# Changing an antibody against the UPF0235 protein C4K48_09130 from Thorarchaeota archaeon

Target sequence: MEAVDILIDMSEKSIWENERGTFIKVIVRPNSRSKEFVSEMTPEAVHLNLTGPAREGKANTELVKRMAKTLGVTTGTITMVAGHRSREKTLLVTDITREVVIQKLSEAI

Starting antibody Fv, heavy (VH) then light (VL) chain, each numbered from its own first residue: VH: QVQLVQSGAEVKKPGASVKVSCKASGYTSTDYEFHWVRQAPGQGLEWMGNILMRYSYANYAEKFKNRVTMTRDTSISTAYMELSRLRSDDTAVYYCARDDDDEPLAYWGQGTLVTVSS VL: DIVMTQSPLSLPVTPGEPASISCRSSQNLLSLDGVTRLEWYLQKPGQSPQLLIYKASDRASGVPDRFSGSGSGTDFTLKISRVEAEDVGVYYCFQSRDLPHTFGQGTKVEIK

Predicted complex (target, then binder):
Amino acid sequence: MEAVDILIDMSEKSIWENERGTFIKVIVRPNSRSKEFVSEMTPEAVHLNLTGPAREGKANTELVKRMAKTLGVTTGTITMVAGHRSREKTLLVTDITREVVIQKLSEAI
Amino acid sequence: QVQLVQSGAEVKKPGASVKVSCKASGYTSTDYEFHWVRQAPGQGLEWMGNILMRYSYANYAEKFKNRVTMTRDTSISTAYMELSRLRSDDTAVYYCARDDDDEPLAYWGQGTLVTVSS
Amino acid sequence: DIVMTQSPLSLPVTPGEPASISCRSSQNLLSLDGVTRLEWYLQKPGQSPQLLIYKASDRASGVPDRFSGSGSGTDFTLKISRVEAEDVGVYYCFQSRDLPHTFGQGTKVEIK
Repeated sequence: MEAVDILIDMSEKSIWENERGTFIKVIVRPNSRSKEFVSEMTPEAVHLNLTGPAREGKANTELVKRMAKTLGVTTGTITMVAGHRSREKTLLVTDITREVVIQKLSEAI
Repeated sequence: QVQLVQSGAEVKKPGASVKVSCKASGYTSTDYEFHWVRQAPGQGLEWMGNILMRYSYANYAEKFKNRVTMTRDTSISTAYMELSRLRSDDTAVYYCARDDDDEPLAYWGQGTLVTVSS
Repeated sequence: DIVMTQSPLSLPVTPGEPASISCRSSQNLLSLDGVTRLEWYLQKPGQSPQLLIYKASDRASGVPDRFSGSGSGTDFTLKISRVEAEDVGVYYCFQSRDLPHTFGQGTKVEIK
């Protein structure tokens, strides 16, 4: 709880919520040899490792699938709202609060 | 070869709405973004918003947020922009534009003149 | 919103001579992935805009090499090494770093 409260304060630019749901700014590293999905949470972004290539669609499909598993939601609740051709991306997740998103991501590090 | 063809010019009264269409031809998919940009007579370009075709998600400039709706119909490769509660200062040419794999806003429609006069 | 400021707003040119257009952004345009999200568009008289430069310095497909973009951070420049008559029109810088995306005011290039 105390560590999560600190992460809530530090995540003000990378994770935010409005009436549409919770938004997550991510930086992805494709072709990563790391098995850890969530490598770091910074004030500006959540850093993610993906194993798939940066080729169109494959890394994005992996991202949505692994994020859904990490957050305990279905892939249908996740929308990539920006950056689908960029390593810097923004995801919208419905039916989940900012606090829960931060908790789930911090537990996955 | 991708072409963006927009609907024809419109003349509207203040308070009305207008819906401009933008049809993509050639190779199409849902992995592209459509942007709407307007240009008042003798003025510069103004970004209004975009729509992500795969997710039907739109981002709007704050100025238009309460009056604009951007939608799409993937079955006919067409994006739409609807602007409501028209005012005389909404008179402009409205452009759609689409990104390409490596290049942002690589394709532009021919523009649609919307004239708002009492 | 990120404000994009161009100078000059009007640029009369002599064919065969170089031209330079400045664009300054109110915020750094470097994205977190290391890519600078600055673009240049040309609108020739009576035509739709066309992409010239993206990522501050990359030429779009079919754009002649007399056009070059440079700069980083908040200060950017478009150069035309030898202006041709077909280069007349209005040049806009554009940032796609943040939503909403924004254009500069435009620089009208015309033959004097």

Every structure and every binding outcome described here is computed, and none has been measured.

## Light S31G

Light S31 sits in the first CDR loop of the light chain, where it only grazes target E88. What does binding do if this small polar side chain is removed altogether, leaving glycine?

The mutant is predicted to boost binding, and it becomes the parent sequence. The contacts do not explain why. G31 touches E88 as lightly as serine does, and neighboring light D33 even loses a hydrogen bond to the backbone of target R87. This is a gain to accept without a mechanism.

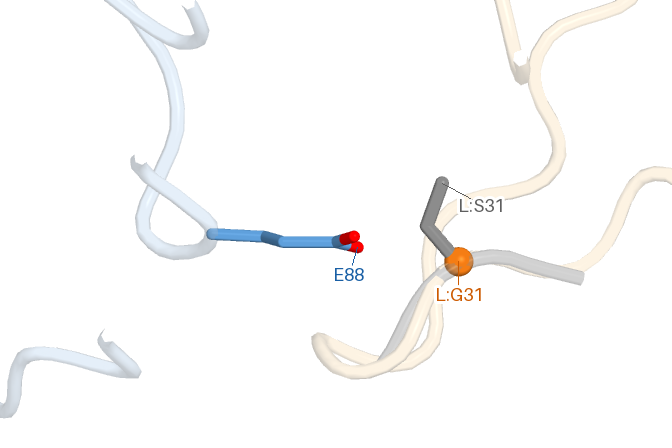
Light S31G beside target E88, with the old side chain in gray, the new one in orange and the target in blue. Throughout, dashed lines are the polar contacts of just the one model drawn; the text counts only contacts that most of the models share.

## Heavy D101R

Heavy D101 lies in the third CDR loop of the heavy chain and forms a salt bridge with target R85. How does binding respond when this acid becomes a base?

Computed binding goes down, so the parent sequence stays as it is. R101 keeps only a slight contact with R85. Charge offers the likely reason: an aspartate attracts the target's arginine, while a second arginine should repel it. Because this is the only change, the drop belongs to it alone.

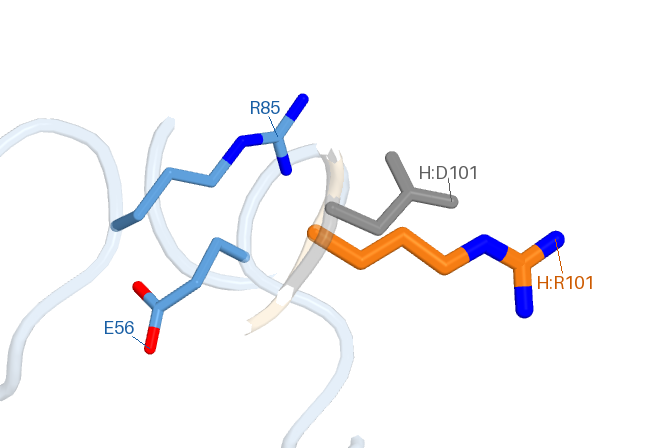
Heavy D101R, with target E56 and R85.

## Heavy R54K and heavy D102E

Heavy R54, in the second CDR loop, and heavy D102, in the third, both lack a steady contact with the target in the parent sequence. Each change keeps the charge and alters the side chain's size or shape. Does the pair matter?

Predicted affinity is essentially unchanged, and the parent sequence is kept. K54 and E102 find no steady target contact either. Swapping like for like where little is being touched would be expected to do little, and that fits here.

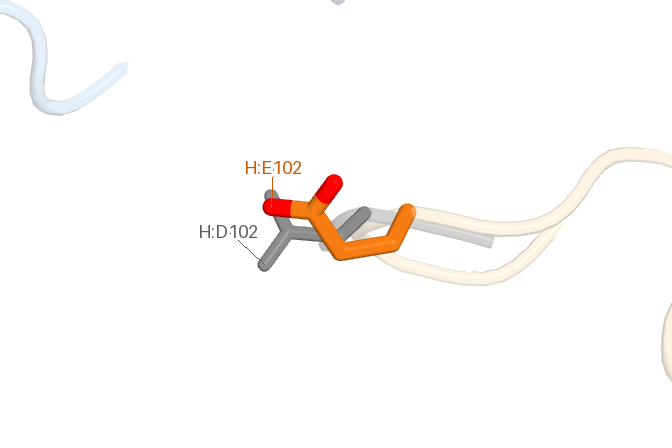
Heavy D102E, with no target residue close enough to be drawn.

## Heavy L52R, heavy Y55F and heavy D101Y

Three heavy-chain residues change together. L52 lightly touches target M80 and V81, Y55 lies flat against T79 and M80 in the model's contact list, and D101 holds its salt bridge with R85. Can the interface absorb an arginine, a phenylalanine and a tyrosine at these places?

The modelled interaction gets much weaker, and the parent sequence stands. The model does not settle on a reliable placement for this mutant, so there are no new contacts to read. A charged R52 in place of a greasy leucine, and the loss of the acid facing R85, are both plausible causes, but the three changes cannot be separated.

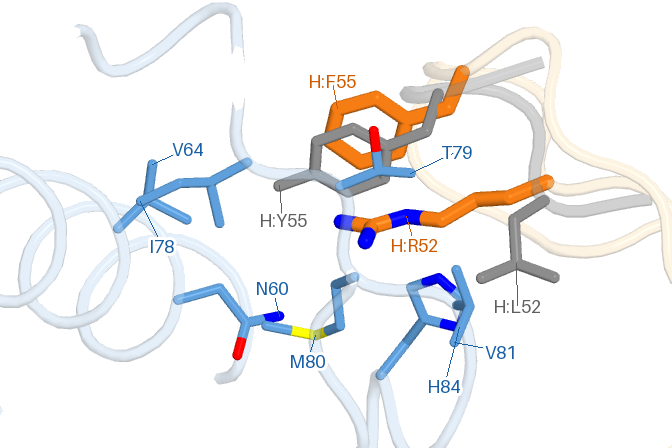
Heavy Y55F and L52R, with target N60, V64, I78, T79, M80, V81 and H84.

## Heavy D31E, heavy Y55F and heavy D100E

Heavy D31, in the first CDR loop, hydrogen-bonds through its backbone to target H84 and R85. Y55 again covers T79 and M80, and D100 brushes R85. What follows from lengthening two acids and taking the hydroxyl off the tyrosine?

The mutant comes out level with the parent sequence in the prediction, and is not carried forward. E31 keeps the backbone bonds and its side chain now reaches G57. F55 covers the same T79 and M80, E100 loses its faint contact, and heavy R54 gains a hydrogen bond to T61. The likely lesson is that an aromatic ring at 55 can do its job without the hydroxyl.

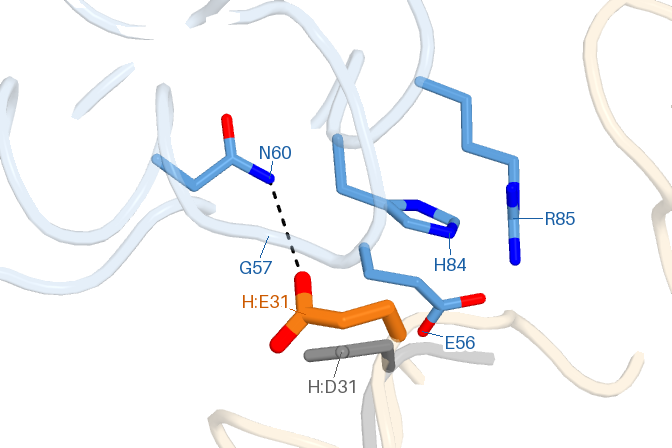
Heavy D31E, with target E56, G57, N60, H84 and R85.

## Heavy Y57R, heavy D101E and light R37Y

Heavy Y57 hydrogen-bonds to target R20 and rests against R20, T79, V81 and L92. Heavy D101 pairs with R85, and light R37, in the first light-chain loop, hydrogen-bonds to S86. What becomes of binding when all three are replaced?

This mutant falls far behind in the prediction, and the parent sequence remains. Its position on the target is too uncertain for contacts to be read. One likely contributor is R57, which would put a positive charge near the target's own R20 and give up an aromatic ring. The other two changes may share the blame.

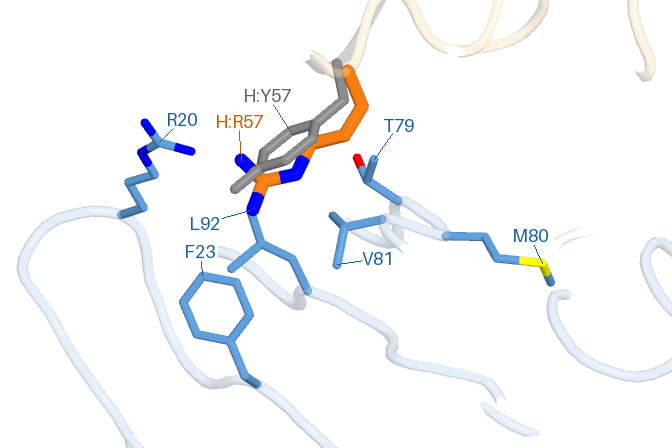
The heavy Y57R variant laid onto the earlier design's pose, with target R20, F23, T79, M80, V81 and L92.

## Heavy D100H and heavy D101E

Two neighbors in the third heavy-chain loop change here. D100 only brushes target R85, while D101 forms a salt bridge with it. Is a histidine followed by a longer acid a fair exchange?

Predicted affinity decreases, and the parent sequence is retained. H100 has no steady contact, and E101 merely skims R85, so the salt bridge is gone. Losing that charge pairing probably accounts for some of the drop, although the glutamate still carries the right charge and the histidine may contribute too.

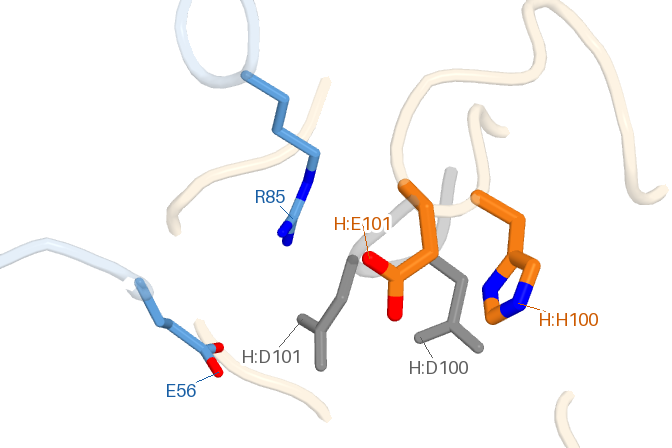
Heavy D101E and D100H, with target E56 and R85.

## Heavy R54L and heavy Y55D

In the second heavy-chain loop, R54 has no steady contact, while Y55 lies against target T79 and M80. What if the first becomes greasy and the second acidic?

Binding is predicted to diminish sharply, so this mutant is set aside. No trustworthy arrangement emerges from the model. The likelier culprit is D55, which trades a broad aromatic ring for a small charged group beside M80, but L54 changes at the same time and cannot be cleared.

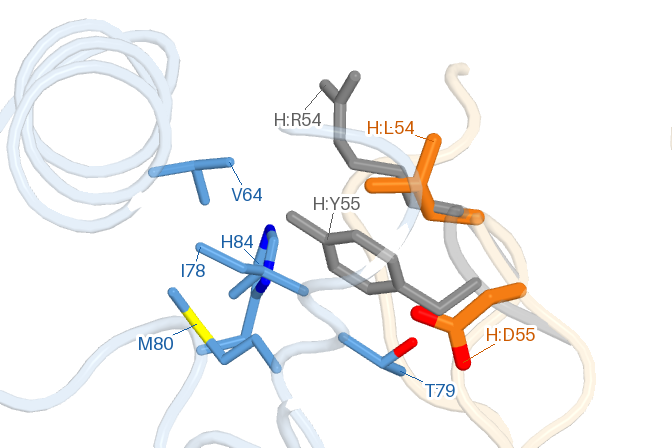
Heavy Y55D and R54L, with target V64, I78, T79, M80 and H84.

## Heavy D99G and light R37A

Heavy D99, at the start of the third loop, lightly touches target R85. Light R37 hydrogen-bonds to S86. Both side chains are cut back, to glycine and alanine. How much do they matter?

Together, a great deal: computed binding goes down steeply, and the parent sequence holds its place. The modelled complex is too unsure to show replacement contacts. A37 cannot make a side-chain hydrogen bond to S86, and G99 no longer offers an acid near R85. Either loss could be the main one.

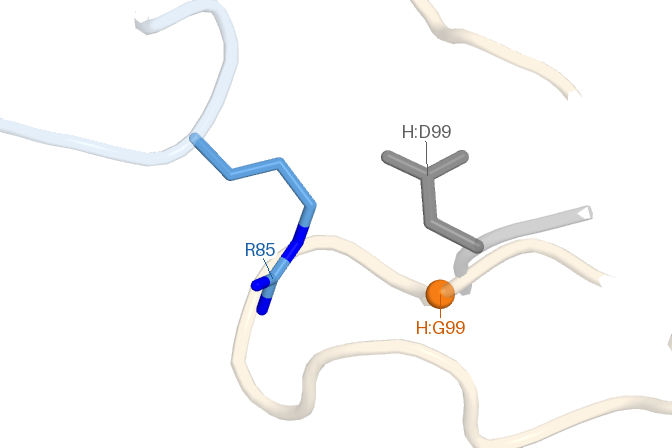
Heavy D99G, with target R85.

## Heavy R54D, heavy Y55W and heavy D102E

R54 and D102 still have no steady contact, and Y55 still covers target T79 and M80. What does a larger aromatic at 55 bring when it arrives with an acid at 54 and a longer acid at 102?

The prediction shows no real change, and the parent sequence stays. Yet the contacts grow: W55 reaches V64 as well as T79 and M80, heavy D31 forms a salt bridge with R85, and heavy L52 now rests on M80. D54 and E102 remain without steady contact. Tryptophan's size likely explains its wider reach, but the contacts do not show why this brings no overall gain.

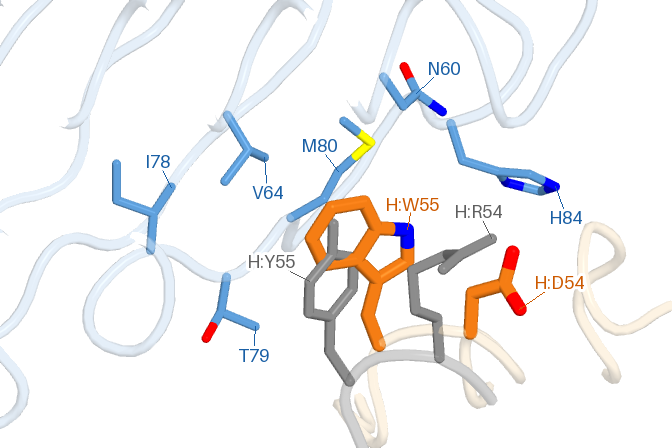
Heavy Y55W and R54D, with target N60, V64, I78, T79, M80 and H84.

## Heavy M53I, heavy Y55W and light R37K

Heavy M53 has no steady target contact, heavy Y55 covers T79 and M80, and light R37 hydrogen-bonds to S86. Here tryptophan returns at 55, this time with R54 left in place. Does the company it keeps make a difference?

The mutant is predicted to boost binding and becomes the new parent sequence. W55 again spans V64, T79 and M80, K37 preserves the bond to S86, and I53 still touches nothing steadily. Heavy L52 gains contact with M80, while the side chain of heavy R54 hydrogen-bonds to T61 and to the backbone of G57. The larger aromatic surface probably helps, though the credit belongs to the set.

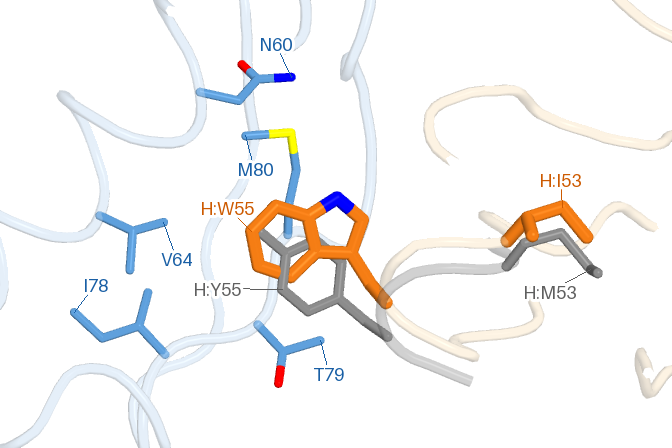
Heavy Y55W and M53I, with target N60, V64, I78, T79 and M80.

## Heavy L52S and light D33A

In the new parent sequence, heavy L52 rests against target M80, V81 and A82. Light D33 hydrogen-bonds to S86 and contacts R87 and E88, the latter an unfavorable neighbor of like charge. What happens when both side chains shrink?

The modelled interaction gets weaker, and the parent sequence is kept. S52 turns to H84, with a hydrogen bond and close contact, and W55 also meets H84. But A33 touches only R87, and the heavy chain loses bonds from D31 and D99 to H84 and from R54 to G57. Serine is likely too small and polar to replace leucine's greasy contacts, while alanine cannot replace aspartate's bond to S86.

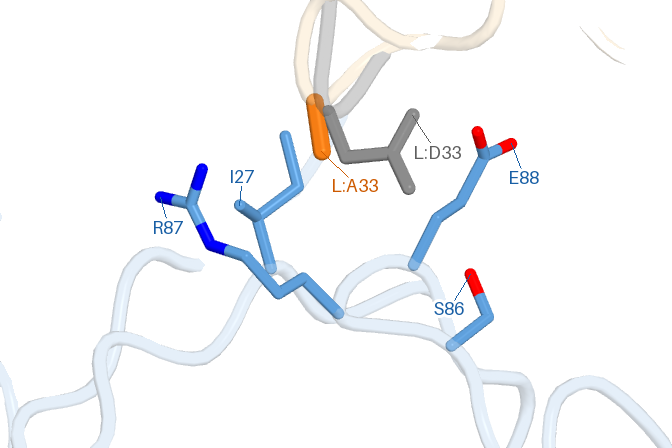
Light D33A, with target I27, S86, R87 and E88.

## Heavy Y32L, heavy E33V and light D33S

Heavy Y32 brushes target E56 and H84, and heavy E33 both hydrogen-bonds to H84 and rests against it. Light D33 keeps its bond to S86 and its contacts with R87 and E88. Can two greasy residues and a serine stand in for them?

The mutant lands far behind in the prediction, leaving the parent sequence in place. Again, the model gives no dependable pose. V33 cannot form a side-chain hydrogen bond to H84, and S33 lacks the negative charge that suits R87, so both losses are reasonable suspects. Y32L cannot be ruled out.

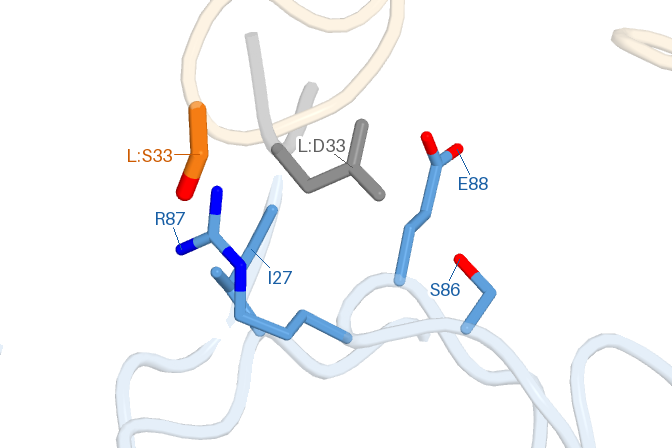
The light D33S variant laid onto the earlier design's pose, with target I27, S86, R87 and E88.

## Heavy D31E and heavy W55Y

Heavy D31 now bonds to the backbone of target G57 through its side chain and to H84 through its own backbone. W55 covers V64, T79 and M80. What do a longer acid and a return to tyrosine do?

Predicted affinity decreases, and the parent sequence survives. E31 keeps the bond to H84 but only rests against G57. Y55 no longer reaches V64, L52 loses M80, and R54 loses its bond to the G57 backbone. The smaller ring likely costs some contact, though D31E may also weigh in.

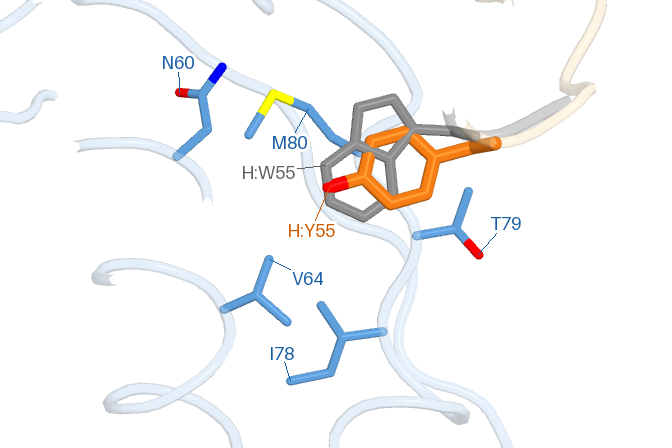
Heavy W55Y, with target N60, V64, I78, T79 and M80.

## Heavy D101E and light L99F

In this parent sequence heavy D101 no longer pairs with R85, and instead sits near target E56, whose charge matches its own. Light L99, in the third light-chain loop, barely reaches A82. What do a longer acid and an aromatic ring do here?

The mutant comes out ahead in the prediction and is carried forward. E101 now lies against R55 and hydrogen-bonds to the backbone of E56, while F99 settles against A82. Light R97 also loses an unfavorable closeness to K25. Extra reach at 101 and a larger greasy surface at 99 are the likely reasons, but their shares are unknown.

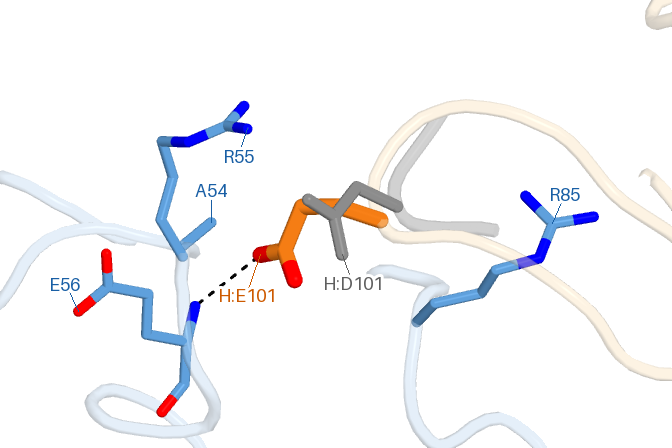
Heavy D101E, with target A54, R55, E56 and R85.

## The best design

That last mutant is the best overall, with computed binding far stronger than the starting antibody's. It carries heavy M53I, Y55W and D101E, and light S31G, R37K and L99F.

Final sequence: VH: QVQLVQSGAEVKKPGASVKVSCKASGYTSTDYEFHWVRQAPGQGLEWMGNILIRWSYANYAEKFKNRVTMTRDTSISTAYMELSRLRSDDTAVYYCARDDEDEPLAYWGQGTLVTVSS VL: DIVMTQSPLSLPVTPGEPASISCRSSQNLLGLDGVTKLEWYLQKPGQSPQLLIYKASDRASGVPDRFSGSGSGTDFTLKISRVEAEDVGVYYCFQSRDFPHTFGQGTKVEIK

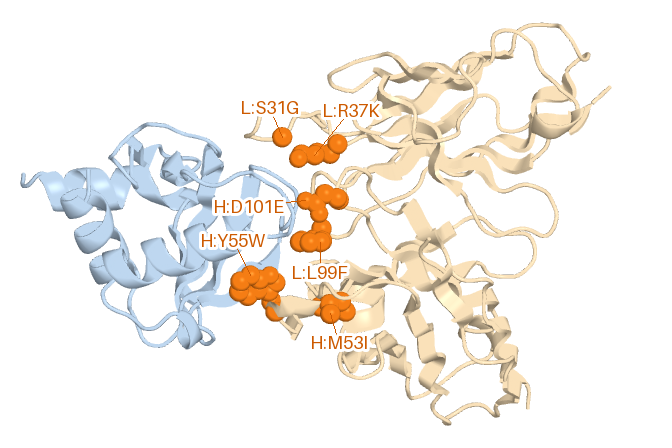
The whole final complex, target pale blue and binder pale orange, with the side chains that differ from the start as orange spheres.

## What this target wants from a binder

The predictions favor a greasy and aromatic heavy-chain surface over target T79, M80 and V81. Position 52 suits leucine: arginine and serine there both appear in weaker mutants, though never alone. Position 55 wants an aromatic ring. Phenylalanine matches tyrosine in one set, tryptophan is level in one and ahead in another, and aspartate appears in a steep loss. At 57, tyrosine remains the safe choice beside R20 and V81, while arginine is suspect.

Around target R55 and R85, the predictions favor acids on the heavy chain. D99 pairs with R85 and D102 with R55 in the final model. At 101, arginine alone weakens binding, so a positive charge is best avoided. Glutamate there depends on its surroundings, since it appears in weaker mutants early on and in the best design later. Heavy E33, which bonds to H84, is also worth keeping.

On the light chain, an acid at 33 serves S86 and R87, and both replacements tried occur in weaker mutants. Position 37 favors a long, positively charged side chain that can bond to S86: lysine works in a stronger set, while tyrosine and alanine appear in steep losses. R97 forms a salt bridge with E88 and L32 covers I27, but neither is ever changed, so their importance is inferred from contacts alone. Phenylalanine at 99 looks favorable against A82, with its own share still untested.